Changing a minibinder against a LigA domain protein

The target is the extradiol ring-cleavage dioxygenase LigAB LigA subunit domain-containing protein from a Chloroflexota bacterium.

Target sequence: MSYQALEMLVGEAIIDREFRTRLLNGQRPYILQQYDLTPEERRMLLSIQANSLEEFAGRIYQWLQTQAHPGGATPWLAA

Starting binder sequence: SIENLSEEDKKELKRLFKRQKKRLEKAEKEGVSDADIKGVNDVVFAGIIEKLPEIREEFKKATRREQIDLIEKIIKELEQ

None of these binders has been made or assayed, and all structures and outcomes are computed predictions.

What does D36->Y/D42->K, in the binder's second helix, do to the starting design?

Prediction: The variant scores far below it. Tyrosine trades D36's salt bridge with target R20 for packing against R20 and L53, while K42 rests on target Y61 as D42 did. The binder shifts, losing contacts with target M8 and E54. The broken charge pair is a plausible cost, but the two changes cannot be separated.

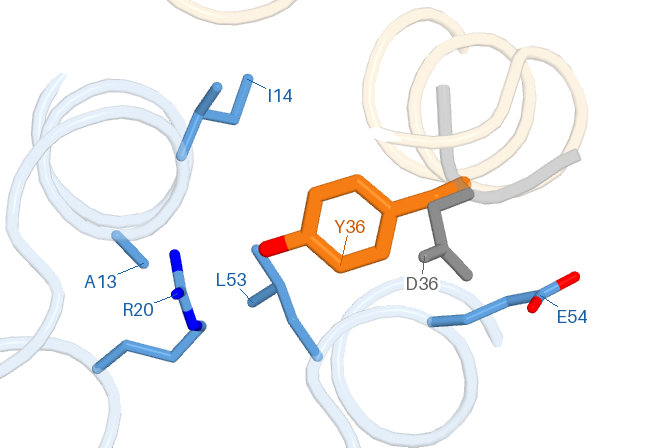
D36->Y near target R20, L53 and E54, with the old binder overlaid on the new pose, the old side chain gray, the new one orange and target residues blue. Throughout, dashed lines are the polar contacts of just the one model drawn; the description keeps to bonds found in a majority of the models.

How does V32->I, in a binder loop, compare with the starting design?

Prediction: It ranks lower. Valine only grazes target I14 and R20, whereas isoleucine lies against target I15 and the pose moves. The extra carbon may be accommodated only by displacing the binder.

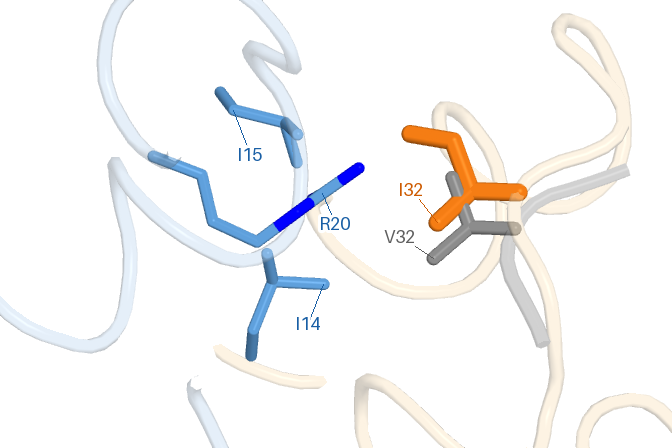
V32->I with target I14, I15 and R20.

What happens with D36->W alone?

Prediction: It underperforms the starting design in silico. Like tyrosine, tryptophan covers target R20 and L53 but gives up the salt bridge. Binder V43 picks up target Y61, while binder K38 and R56 lose their contacts. Aromatic packing seems a poor substitute for aspartate's polar interaction.

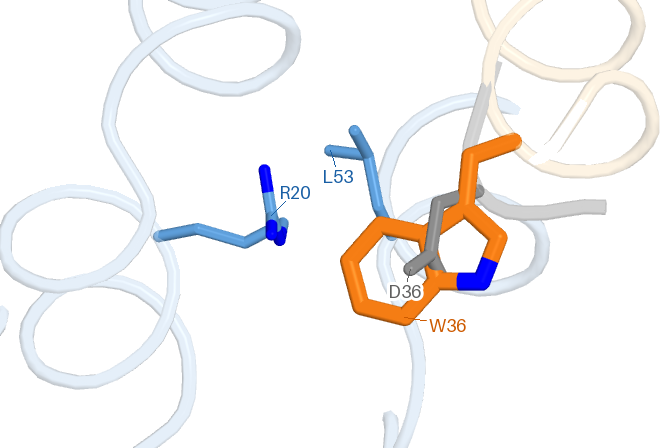
D36->W with target R20 and L53.

What about D34->E, in the binder's second helix?

Prediction: The ranking is essentially unchanged, and the starting design stays. Neither side chain touches the target consistently, so a longer one with the same charge probably has little to alter.

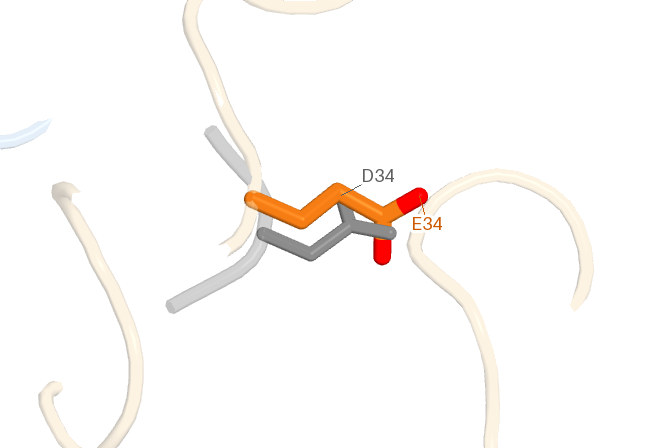
D34->E, with no target residue near enough to draw.

How does G39->A, further along that helix, fare?

Prediction: It outperforms the starting design in silico and becomes the best design so far. Glycine barely reaches target A57, while alanine's methyl group sits against target E54. Binder A35 also meets E54 as K38 leaves it, binder D36 meets target L53, and binder E12 hydrogen-bonds to the backbone of target M1. Alanine may both fill a small gap and steady the helix, which it favors more than glycine does.

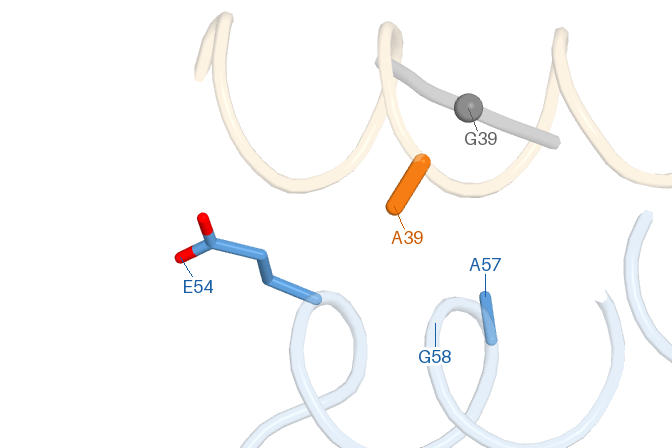
G39->A with target E54, A57 and G58.

With A39 in place, what does G47->D in the same helix do?

Prediction: The variant scores about level with the best design so far and is not kept. Neither glycine nor aspartate holds a steady target contact here. Elsewhere, binder E30 settles against target I15 without evident benefit.

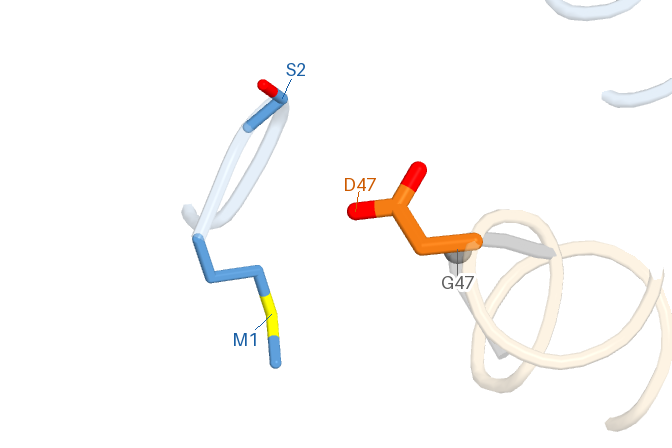
G47->D with target M1 and S2.

What follows from L52->Y, in the loop after the binder's second helix?

Prediction: This is a predicted gain, and Y52 joins A39 in the best design so far. Neither leucine nor tyrosine is in steady contact with the target. Elsewhere, binder L13 and L16 meet target W76 and binder E30 meets target I15, while binder E12 lets go of target M1. The effect is presumably indirect, and the contacts do not reveal its cause.

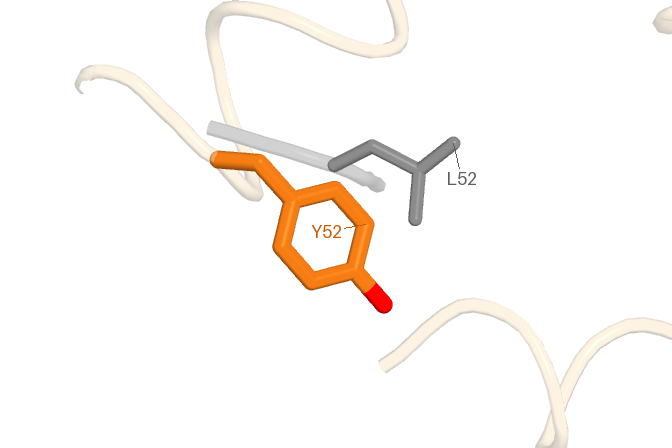
L52->Y, with the old binder overlaid on the new pose and no target residue near enough to draw.

How does the A39/Y52 design respond to I37->V in its second helix?

Prediction: The change is predicted to destabilize the complex. Isoleucine brushes target I14, and the shorter valine has no lasting contact. Packing on target W76 and binder E30's contact with target I15 also disappear. Even a marginal hydrophobic residue may help seat the helix.

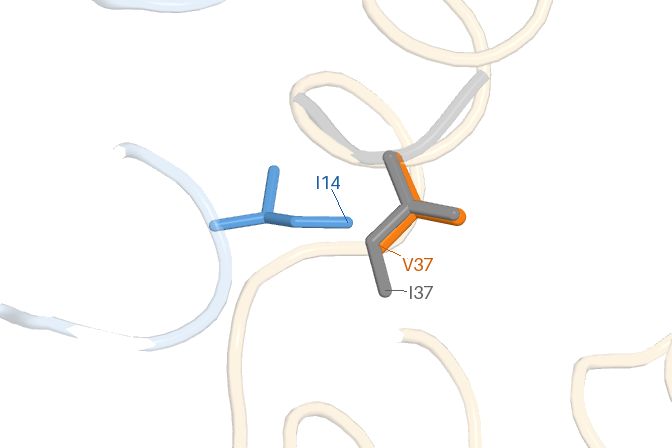
I37->V with target I14.

What does D36->A do in this background?

Prediction: It brings a large predicted loss. Here D36 packs against target L53 and hydrogen-bonds to the backbone of target E54, and alanine keeps only the packing. Binder E30 also loses its contact with target I15 and its backbone hydrogen bond to target R20. Since both small and bulky replacements fall short, the carboxylate is probably what matters.

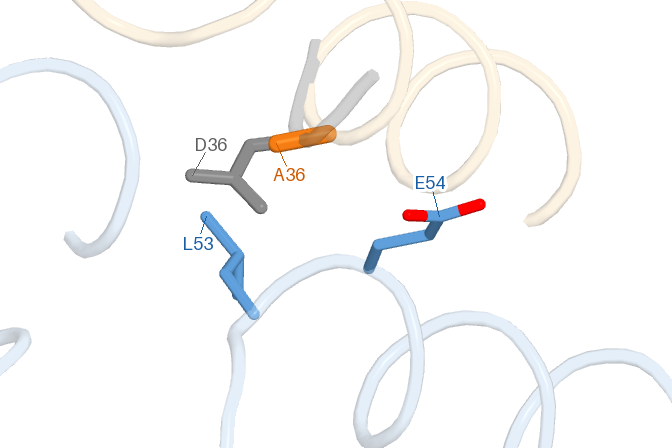
D36->A with target L53 and E54.

What is the effect of D9->I/V44->Y, in the binder's first and second helices?

Prediction: The pair ranks below the best design so far. D9 skims target W76, while I9 makes no steady contact. Tyrosine keeps V44's packing on target E7, but the backbone hydrogen bond from position 44 to target Y3 is gone. The pose shifts, bringing binder I37 onto target I14 and taking binder L16 off target E7 and W76. The ring may be too large, though either change could be responsible.

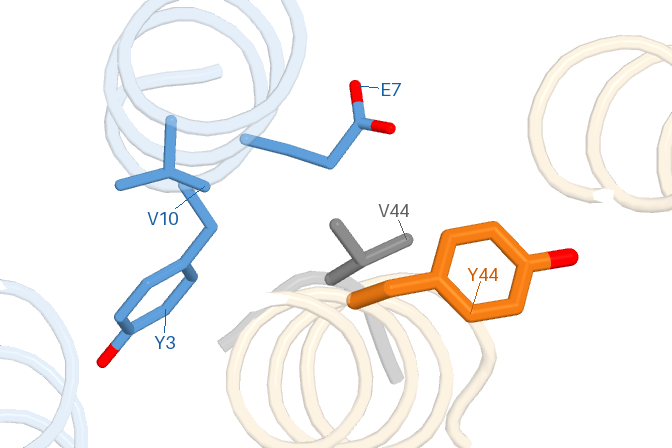
V44->Y with target Y3, E7 and V10.

And V44->F/K51->A, both in the second helix?

Prediction: This variant underperforms the best design so far by a wide margin in silico. Phenylalanine also stays on target E7 without the backbone bond to Y3, and alanine gives up K51's packing on target L77. Binder L16 leaves target E7, and binder E30 leaves target I15 and R20. Crowding at 44 would fit again, but its share of the loss is unknown.

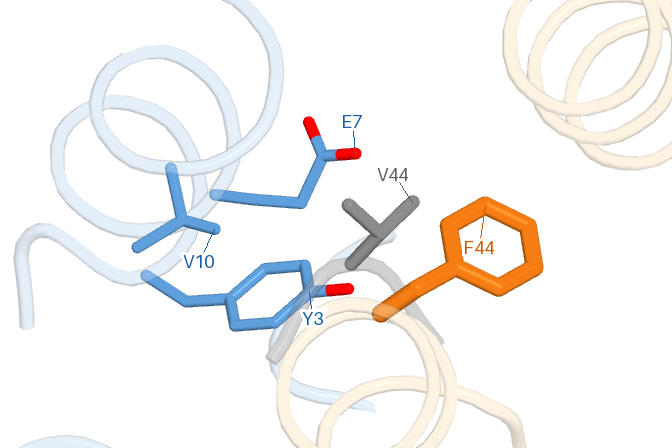
V44->F with target Y3, E7 and V10.

Where does I48->K, in the same helix, rank?

Prediction: It ranks lower than the best design so far. Isoleucine lightly touches target W76, whereas lysine lies against target M1. Binder L13 and L16 lose W76, and binder E30 loses target I15. A charged side chain may support the nearby hydrophobic packing less well.

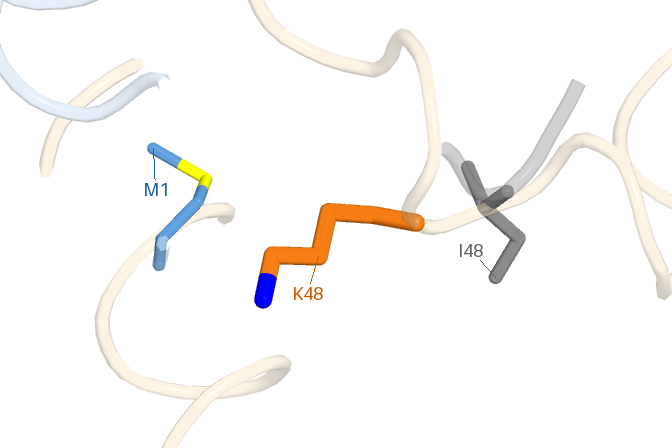
I48->K with target M1.

What comes of E50->W, late in the second helix?

Prediction: The result is a predicted loss. Glutamate only skirts target G72, A73 and T74, while tryptophan hydrogen-bonds to target Y61 and packs against Y61, L64 and Q65. Binder I49 also reaches Y61, though binder L16 loses target W76. The contacts do not readily explain the loss, a reminder that added packing need not improve a design.

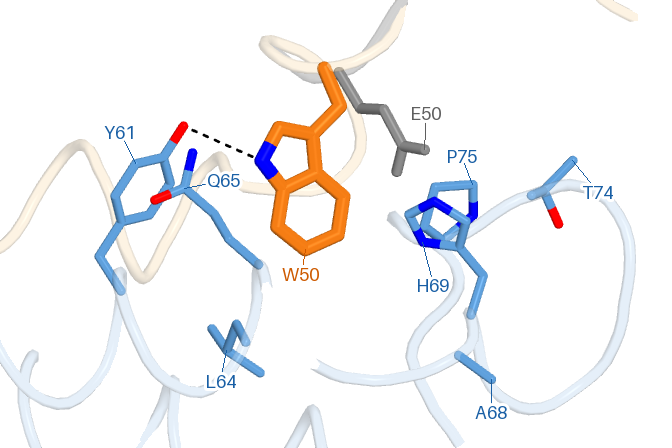
E50->W with target Y61, L64, Q65 and neighboring residues.

How does V44->K fare on its own?

Prediction: It is predicted to destabilize the complex greatly. Lysine keeps the packing on target E7 and adds a salt bridge to it, yet the backbone bond to target Y3 vanishes. The binder shifts and loses L16's contact with E7 and the packing on target W76. All the larger residues tried at 44 lose the Y3 bond, suggesting that valine's compact shape matters more than matching E7's charge.

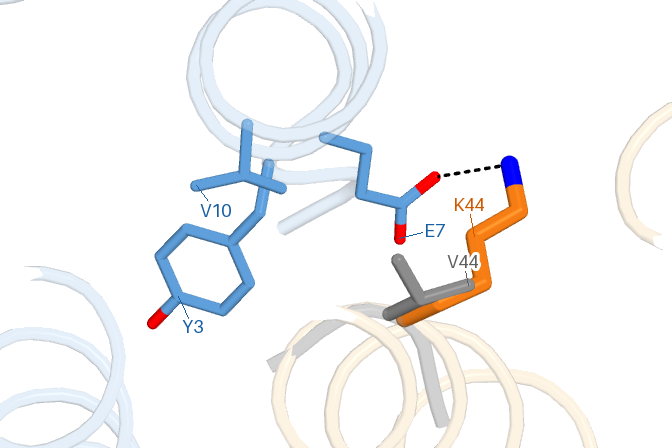
V44->K with target Y3, E7 and V10.

What does R23->Q, in the binder's first helix, do?

Prediction: It scores below the best design so far. Arginine forms a salt bridge with target E7 and lies along target G11, I14 and I15. Glutamine keeps I15 and hydrogen-bonds to G11's backbone, but loses the bridge. In the shifted pose, binder R15 pairs with target E7, binder E12 comes close to that same negative charge, and the packing on target W76 is lost. Arginine's combination of reach and charge seems to hold the helix in position.

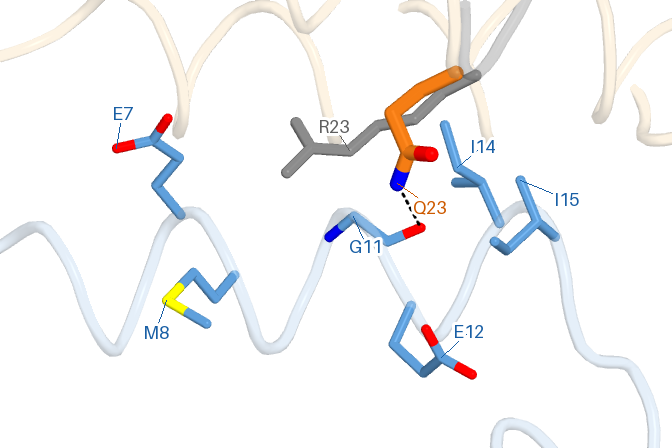
R23->Q with target E7, G11, I14 and I15.

What is the outcome of A46->F/G47->D, side by side in the second helix?

Prediction: The pair scores above the best design so far and is kept. Alanine touches only target Y61, while phenylalanine spreads over Y61, L64, Q65 and A68. G47 hardly meets target T74 and W76, whereas aspartate hydrogen-bonds to target S2, including its backbone. Binder V43 gains target L6 and binder E50 hydrogen-bonds to target H69, although binder L13 and L16 release target W76. The ring plausibly covers an exposed, partly hydrophobic patch. G47->D made little difference earlier, but that was before L52->Y and A46->F is never tried alone, so neither change can take sole credit.

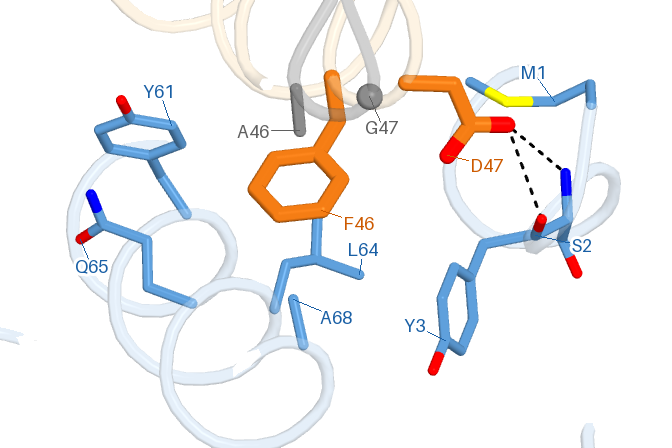
A46->F/G47->D with target S2, Y61, L64, Q65, A68 and neighboring residues.

The best design overall carries G39->A/A46->F/G47->D/L52->Y. It ranks far higher than the start, and its interface is predicted with confidence.

Final binder sequence: SIENLSEEDKKELKRLFKRQKKRLEKAEKEGVSDADIKAVNDVVFFDIIEKYPEIREEFKKATRREQIDLIEKIIKELEQ

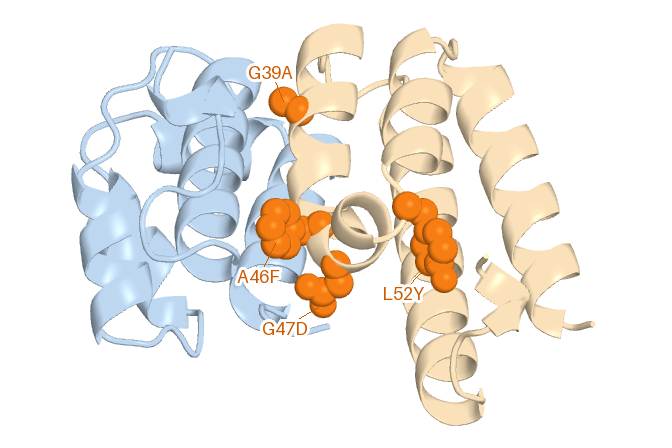
The whole final complex, with the target pale blue, the binder pale orange and the side chains that differ from the start as orange spheres.

For this target, the predictions favor a binder whose second helix lays compact hydrophobic side chains against the target's helices. Binder V40 covers target V10, I14 and L53, and binder V43 covers target L6, V10, A57, I60 and Y61, though neither position is varied here. Alanine is preferred to glycine at binder 39, against target E54, as is isoleucine to valine at 37, while valine suits 32 and 44. There is room for an aromatic ring at binder 46, over target Y61 to A68, favored together with an aspartate at 47 that bonds to target S2. Tyrosine at binder 52 helps without a steady contact of its own.

The favored polar anchors are aspartate at binder 36, bonded to the backbone of target E54, and arginine at binder 23, which joins binder R19 in pairing with target E7. The predictions argue against replacing D36 or R23, enlarging binder 32 or 44, shortening 37, or placing lysine at 48 or tryptophan at 50. A new salt bridge or extra packing is expected to be a poor trade when it unseats the rest of the interface.